Researcher: The target is bacterial methylmalonyl-CoA mutase, possibly a single domain of it: MIEKKVKVLVAKPGMDIHERGVIVLCEALKNAGAEVVYTGLWQTAGMIASAALEEDVDAIAVSVLDGNLLTIFSGIVEELKNRGISDVPIVAGGIIQDEIKPALSDLGVTGFYGPKTPLYTITEHIFERATSKNRKEVRDE

The starting design is a 65-residue minibinder: RVSLFELDKEYGRGKILDDALEFLEQDPSDDELRQWIADYVNGKYTADEVENVMLDIAEYMEYGF

Backbone model:
């Protein structure tokens, strides 16, 4: 019997060029035993949703530092929905103001991870959501 | 040129990020982090050769992922 690896799509939408932190997350996820699909820079919501469908991912980690976060995540959620993807957890990384977190949670974002967050905290939460019945539980680290 | 992945494989055995996170709890300067990496690889690489690894860690500390 072969145990399925958790597959995580790591995505950088919009015009944000801060790539180093997302590469660190990718390495942490790989070291924790995940298969990682990294989109690269400047992904549209449609590109992210298509990659999630094509790779049959178990979770999506969205790295965004600049831009209108509500617009970006709303677009991603809409494009996932258009492709029939409704139960794949989405987490957000970067500097995310507390005031917009409730709105992002309403869109379906279930985790928020800021600077200096221990990487094991992030990877454990992603694995938990990817494999758990509590996929919609919101964490704010 | 040398990557976080390569240093982890050779020196960290998959633990370079965990070790760096423990050090990062000290809220080090960029120079302190640069020295930590140099010590971590036993002086095997010059500062220029590990600069990208230092920058990867430093940017994560400042901005997250």
């Amino acid at each position: 019997m072969i145990e399925k690896k958790v597959k995580v799509l790591v995505a950088k939408p919009g015009m944000d060029i801060h790539e180093r932190g997302v590469i660190v997350l990718c390495e942490a996820l790989k070291n924790a035993g995940a298969e990682v699909v990294y989109t690269g820079l400047w992904q549209t919501a449609g590109m992210i949703a298509s990659a999630a469908l094509e790779e049959d991912v178990d979770a999506i980690a969205v790295s965004v530092l600049d831009g209108n976060l509500l617009t970006i995540f709303s677009g991603i959620v809409e494009e996932l929905k258009n492709r029939g993807i409704s139960d794949v957890p989405i987490v957000a990384g970067g500097i995310i103001q507390d005031e917009i977190k409730p709105a992002l949670s309403d869109l379906g974002v279930t985790g928020f991870y800021g600077p200096k967050t221990p990487l094991y905290t992030i990877t454990e939460h992603i694995f938990e959501r990817a494999t758990s019945k509590n996929r919609k539980e919101v964490r704010d680290e | 040129r040398v990557s976080l992945f390569e240093l982890d494989k050779e020196y960290g055995r998959g633990k370079i990020l965990d070790d760096a996170l423990e050090f990062l709890e000290q809220d080090p300067s960029d120079d302190e982090l640069r020295q930590w990496i140099a010590d971590y690889v036993n002086g095997k690489y010059t500062a220029d050769e590990v600069e990208n690894v230092m920058l990867d860690i430093a940017e994560y500390m400042e901005y997250g992922f």

How does it sit on the target?

Modeller: Every structure and effect described here is computed, not measured. The binder's helix 4 supplies much of the interface. Its Asn52, Leu55, Asp56 and Glu59 gather around target Arg20, with Asp56 forming a salt bridge. Binder Tyr60 hydrogen-bonds to the backbone of target Thr117, Met61 rests on target Lys116, and Tyr63 meets target His18 and Leu65. The binder's terminal Phe65 nestles among target residues including Leu25, Ala61, Ala92, Tyr113 and Ile122.

From helix 1, Phe5 and Asp8 reach target Glu27 and Asn31, respectively. From helix 2, Leu17 and Leu21 both touch target Leu119.

Researcher: Take that as the baseline. Which binds more strongly, the baseline or L17W/E62F?

Modeller: The baseline is predicted to bind more strongly. Binder Leu17 fits against target Val24, Glu27, Ala28 and Leu119, while Glu62 in helix 4 only grazes target Ile95 and Pro115. The variant has no reliable pose. Tryptophan may be too bulky for the leucine's space, but this pair cannot separate the two effects.

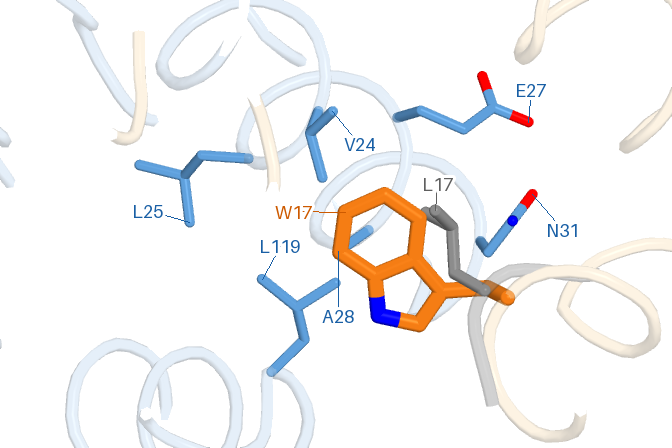
L17W laid onto the earlier pose, with the old side chain gray, the new one orange, and target Val24, Leu25, Glu27, Ala28, Asn31 and Leu119 blue. The close-ups each come from a single predicted structure, whose polar contacts are dashed; a bond that most other predictions lack is treated as absent in the text.

Researcher: Is E62F alone harmful or helpful?

Modeller: Harmful, by the prediction, and the binder's placement is again uncertain. So this mutation carries a cost without the tryptophan. A position at the rim of the interface may suit a water-loving glutamate better than an aromatic ring.

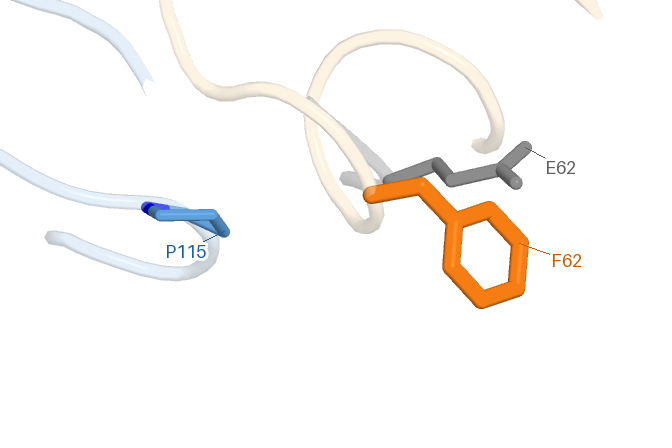
E62F beside target Pro115.

Researcher: Does L55R/E59R disrupt association with the target?

Modeller: Yes, predicted association is disrupted. Both original helix 4 residues lie against target Arg20, and no dependable pose emerges once they are replaced. Two added positive charges beside an arginine plausibly repel it.

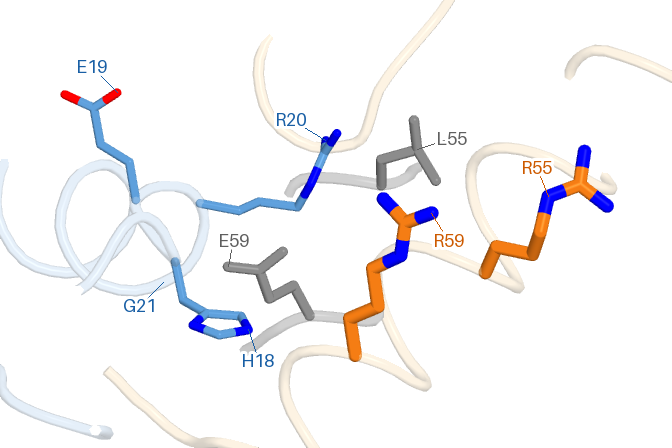
L55R/E59R with target His18, Glu19, Arg20 and Gly21.

Researcher: Does L21D/L55D make the association less stable?

Modeller: No, it is predicted to become far more stable, and this design becomes the baseline. In helix 2, Leu21 touched target Pro118 and Leu119, whereas Asp21 forms a salt bridge with target Lys116. In helix 4, Asp55 keeps the leucine's contact with target Arg20 and adds a salt bridge to it.

The binder also shifts. Its Ser3 gains a hydrogen bond to target Glu27, Leu4 meets target Val24 and Phe5 meets target Ala28, while Leu17 leaves target Leu119. Pairing acids with the target's basic side chains probably drives the gain, though neither mutation can be credited alone.

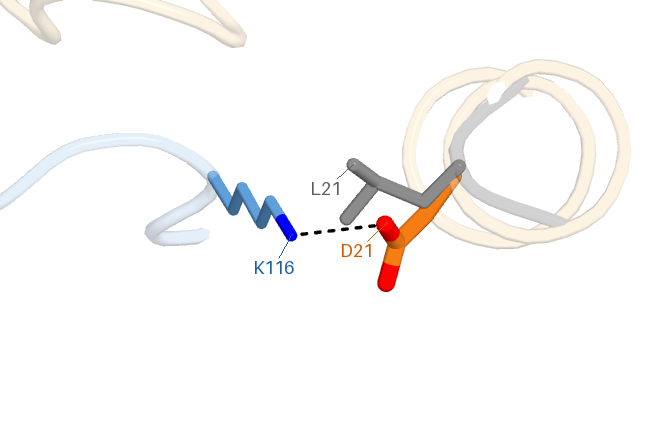
L21D beside target Lys116, with the old binder laid onto the new pose.

Researcher: How does G14E rank against this baseline?

Modeller: The baseline is expected to bind far more strongly. Binder Gly14, in the loop between helices 1 and 2, just brushes target Tyr120, and the variant cannot be placed with confidence. Glycine allows backbone angles that other residues resist, and this loop may need them.

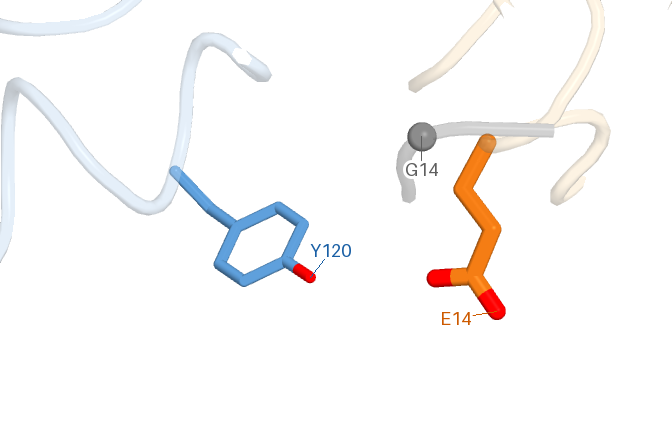
G14E laid onto the earlier pose, near target Tyr120.

Researcher: Does F5H/D56E help or harm?

Modeller: It greatly harms predicted binding. Phe5 in helix 1 lies across target Glu27, Ala28, Asn31 and Leu119, and Asp56 in helix 4 pairs with target Arg20. The variant gives no trustworthy pose. Histidine offers less hydrophobic surface, and glutamate's extra length could misplace the charge, so either could be responsible.

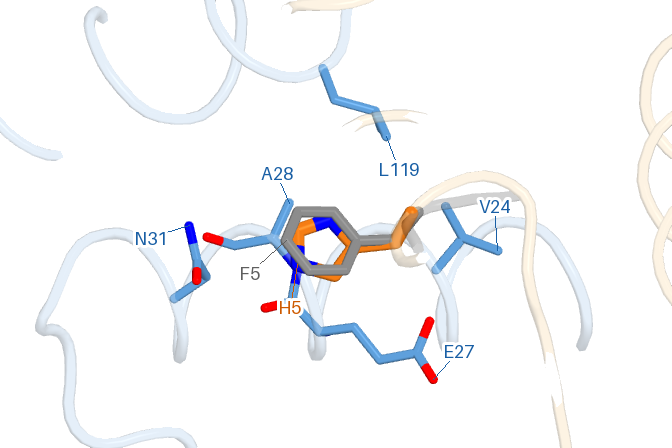
F5H laid onto the earlier pose, with target Val24, Glu27, Ala28, Asn31 and Leu119.

Researcher: Does M61K disrupt the association?

Modeller: Yes, severely, according to the prediction. Met61 in helix 4 lies against target Lys116, and with lysine there the pose is unresolved. Methionine can cover a lysine's hydrocarbon stem without bringing a charge, whereas a second lysine would probably repel it.

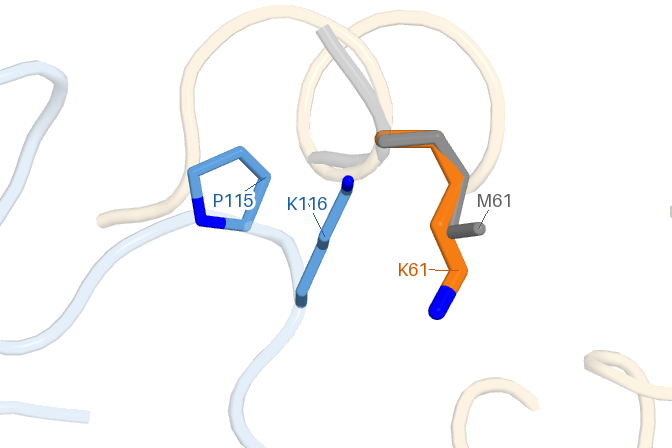
M61K with target Pro115 and Lys116.

Researcher: Does A58K destabilize the complex?

Modeller: No, the modelled complex becomes more stable, and A58K joins the baseline. Neither alanine nor lysine at this helix 4 position keeps a consistent contact with the target, so the contacts do not explain the gain.

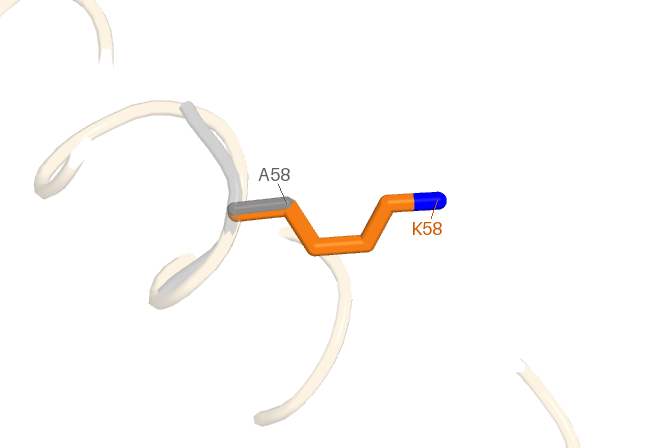
A58K, with no target residue close enough to draw.

Researcher: With Lys58 in place, which binds more strongly, G14E or the baseline?

Modeller: The baseline, by a wide predicted margin. The glutamate only skims target Tyr120, as the glycine did. However, binder Arg13 loses its contact with that tyrosine, and binder Tyr63 loses target Ile95. This suggests a disturbance spreading beyond the mutated position.

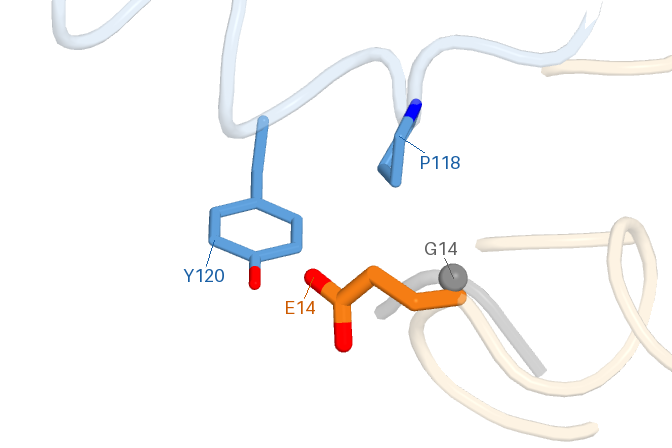
G14E with target Pro118 and Tyr120.

Researcher: Is D8L helpful or harmful?

Modeller: Very harmful, the prediction suggests. In the baseline, Asp8 of helix 1 sits against target Leu119. Leucine might seem a natural partner for that residue, yet the variant finds no convincing pose. The aspartate's small size or its polarity may matter more than a hydrophobic match.

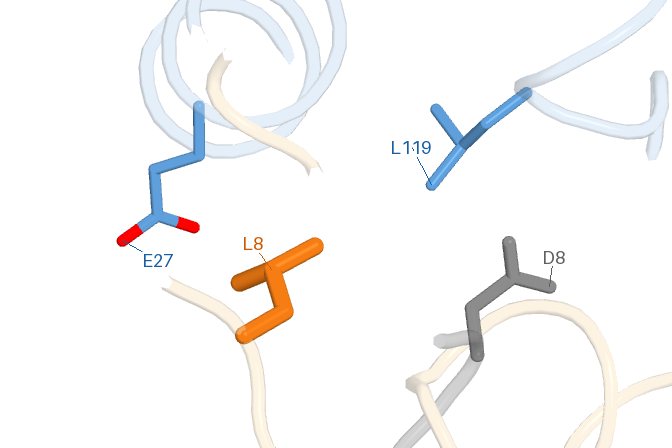
D8L laid onto the earlier pose, with target Glu27 and Leu119.

Researcher: Does E25D interfere with association?

Modeller: No, predicted association is essentially unaffected, and the baseline keeps Glu25. The mutation shortens a helix 2 side chain while preserving its charge, and neither version steadily touches the target.

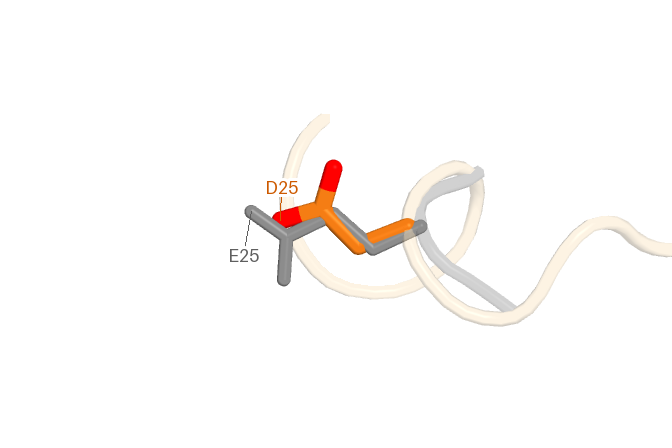
E25D, with no target residue near enough to show.

Researcher: Is the association less stable with R13E/G14E?

Modeller: Yes, it is computed to be far less stable. Arg13 in the binder's loop rests on target Tyr120 and forms a salt bridge with target Glu124, and Glu13 does neither. Binder Glu14 now leans on that tyrosine, while Asp8 loses target Leu119. The charge reversal could contribute, but G14E is already very damaging alone.

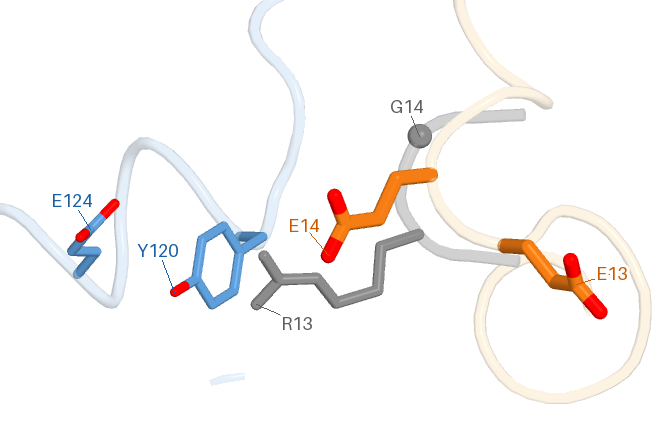
R13E/G14E with target Tyr120 and Glu124.

Researcher: Rank R13E/I16F against the baseline. Which is stronger?

Modeller: The baseline is predicted to be far stronger. Binder Glu13 stays against target Tyr120 but lacks the arginine's bridge to target Glu124. Position 16 in helix 2 has no lasting target contact as isoleucine or phenylalanine. Binder Lys9 gains a hydrogen bond to target Asn31, evidently without compensating. Either mutation could account for the loss.

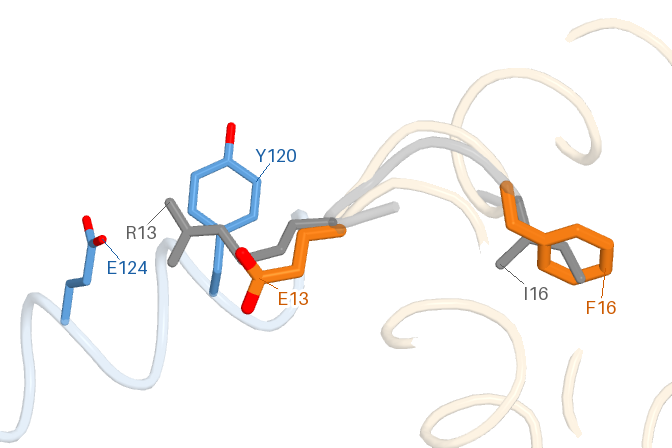
R13E/I16F with target Tyr120 and Glu124.

Researcher: Does D8F harm or help?

Modeller: It does great harm to modelled binding. Where binder Asp8 sat against target Leu119, phenylalanine leaves the whole placement in doubt. Together with D8L, this suggests that larger hydrophobic side chains suit the position poorly.

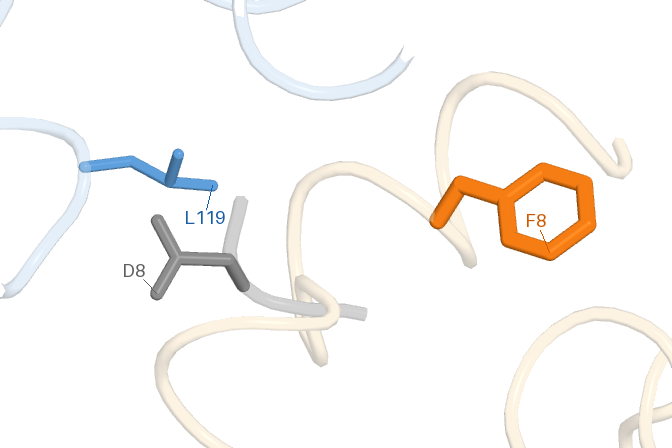
D8F laid onto the earlier pose, beside target Leu119.

Researcher: Does E6T/R13E disrupt the association?

Modeller: No, predicted association is promoted, and both mutations enter the baseline. Position 6 in helix 1 has no steady target partner before or after. Binder Glu13 keeps the contact with target Tyr120 and gives up the bridge to target Glu124, while binder Lys9 now both touches and hydrogen-bonds to target Asn31.

That salt bridge therefore appears dispensable here. Removing the acid at position 6 may offset adding one at 13, but neither mutation is isolated.

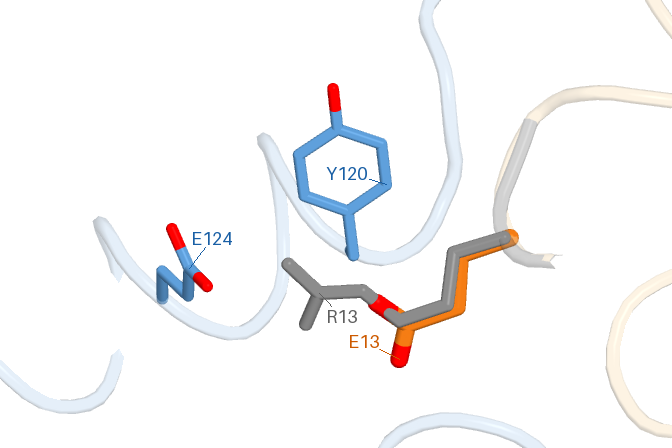
R13E with target Tyr120 and Glu124.

Researcher: Does G14E/I16F make this complex less stable?

Modeller: Yes, much less stable in the prediction. Binder Gly14 lightly brushes target Pro118 and Tyr120, and Glu14 settles against the proline. Binder position 16 still makes no regular target contact. The added packing may count for little if the loop needs glycine.

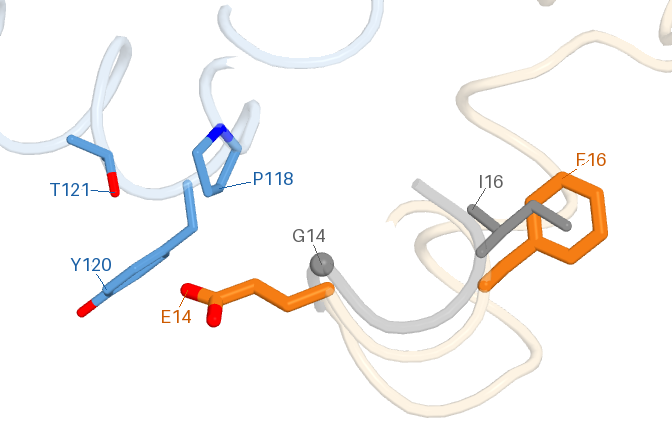
G14E/I16F with target Pro118, Tyr120 and Thr121.

Researcher: How does I16F alone compare with the baseline?

Modeller: The baseline is expected to bind more strongly. Neither side chain engages the target consistently, and binder Leu17 even gains a contact with target Lys116, so the contacts leave the loss unexplained. The ring might disturb the binder's own packing around helix 2.

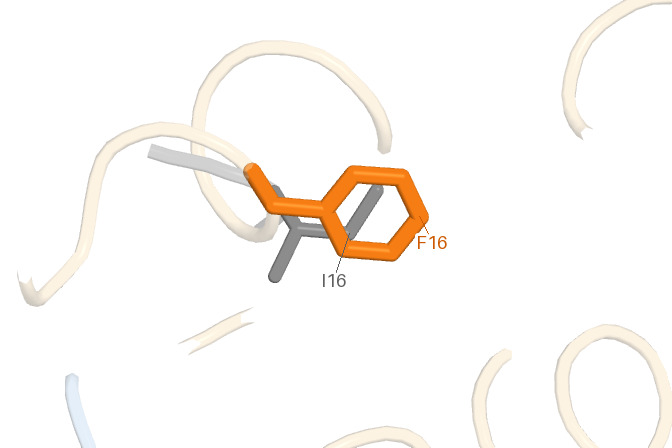
I16F, with no target residue within drawing range.

Researcher: On this baseline, is G14E alone harmful or helpful?

Modeller: Very harmful, as computed. Binder Glu14 turns the glycine's glancing contact with target Tyr120 into packing and a hydrogen bond. Elsewhere, binder Arg1 loses its salt bridge with target Glu27, though it also escapes the like charge of target Arg20, and binder Phe65 loses target Val22. A new local bond seems unable to repay the cost of replacing this glycine.

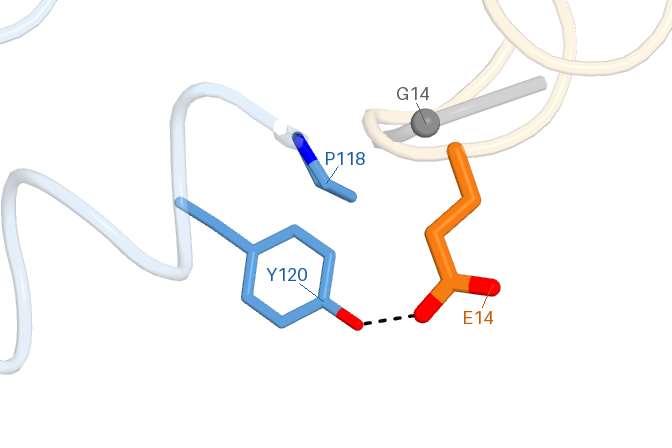
G14E beside target Pro118 and Tyr120.

Researcher: Does E22D disrupt the association?

Modeller: No, it is predicted to stay about the same, so Glu22 remains. Neither acid at this helix 2 position holds a contact with the target, and the charge is unchanged.

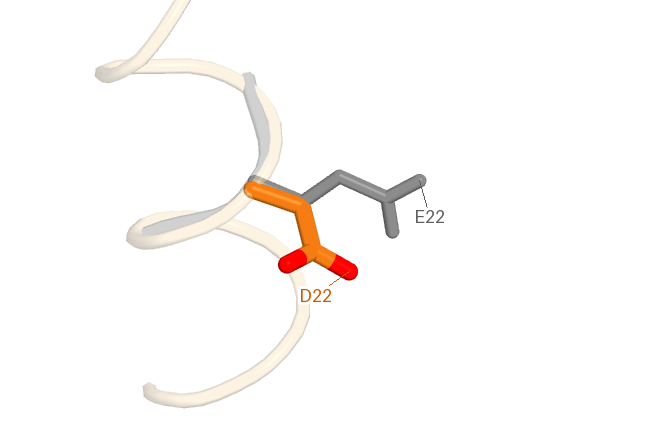
E22D, with no target residue close enough to appear.

Researcher: Which design is best overall?

Modeller: The one carrying E6T/R13E/L21D/L55D/A58K. It has a confidently modelled interface and is predicted to bind far better than the start: RVSLFTLDKEYGEGKILDDADEFLEQDPSDDELRQWIADYVNGKYTADEVENVMDDIKEYMEYGF

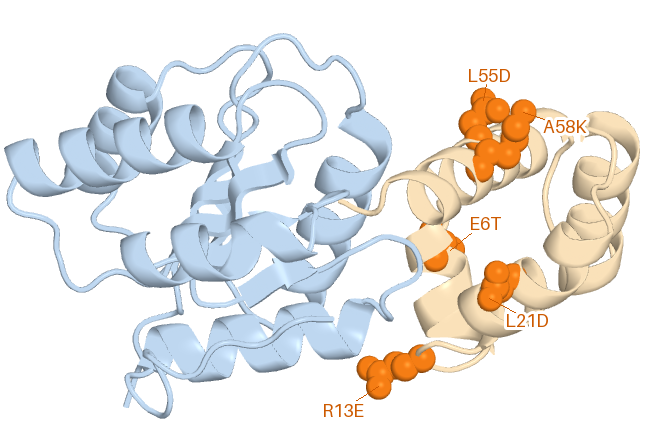
The whole final complex, with the target pale blue, the binder pale orange and the side chains that differ from the start as orange spheres.

Researcher: What does this target want from a binder?

Modeller: The predictions favor acidic side chains facing its basic ones: binder Asp55, Asp56 and Glu59 around target Arg20, supported by a hydrogen bond from binder Asn52, and binder Asp21 beside target Lys116, with the binder's uncharged Met61 alongside.

They also favor keeping the aromatic and hydrophobic contacts. Binder Phe65 occupies the site lined by target Leu25, Tyr113 and Ile122. Binder Tyr60 combines packing with a hydrogen bond to the target backbone, and Tyr63 covers target His18, Leu65 and Ile95. In helix 1, Leu4 and Phe5 lie along the target helix bearing Val24 and Ala28, flanked by polar links from binder Arg1 and Ser3 to target Glu27 and from binder Lys9 to target Asn31.

On the binder, they favor retaining Gly14, Asp8, Ile16 and Glu62, even though these touch the target little or not at all. They argue against positive charges facing target Arg20 or Lys116, glutamate at binder position 14, large hydrophobic residues at 8, and phenylalanine at 16 or 62.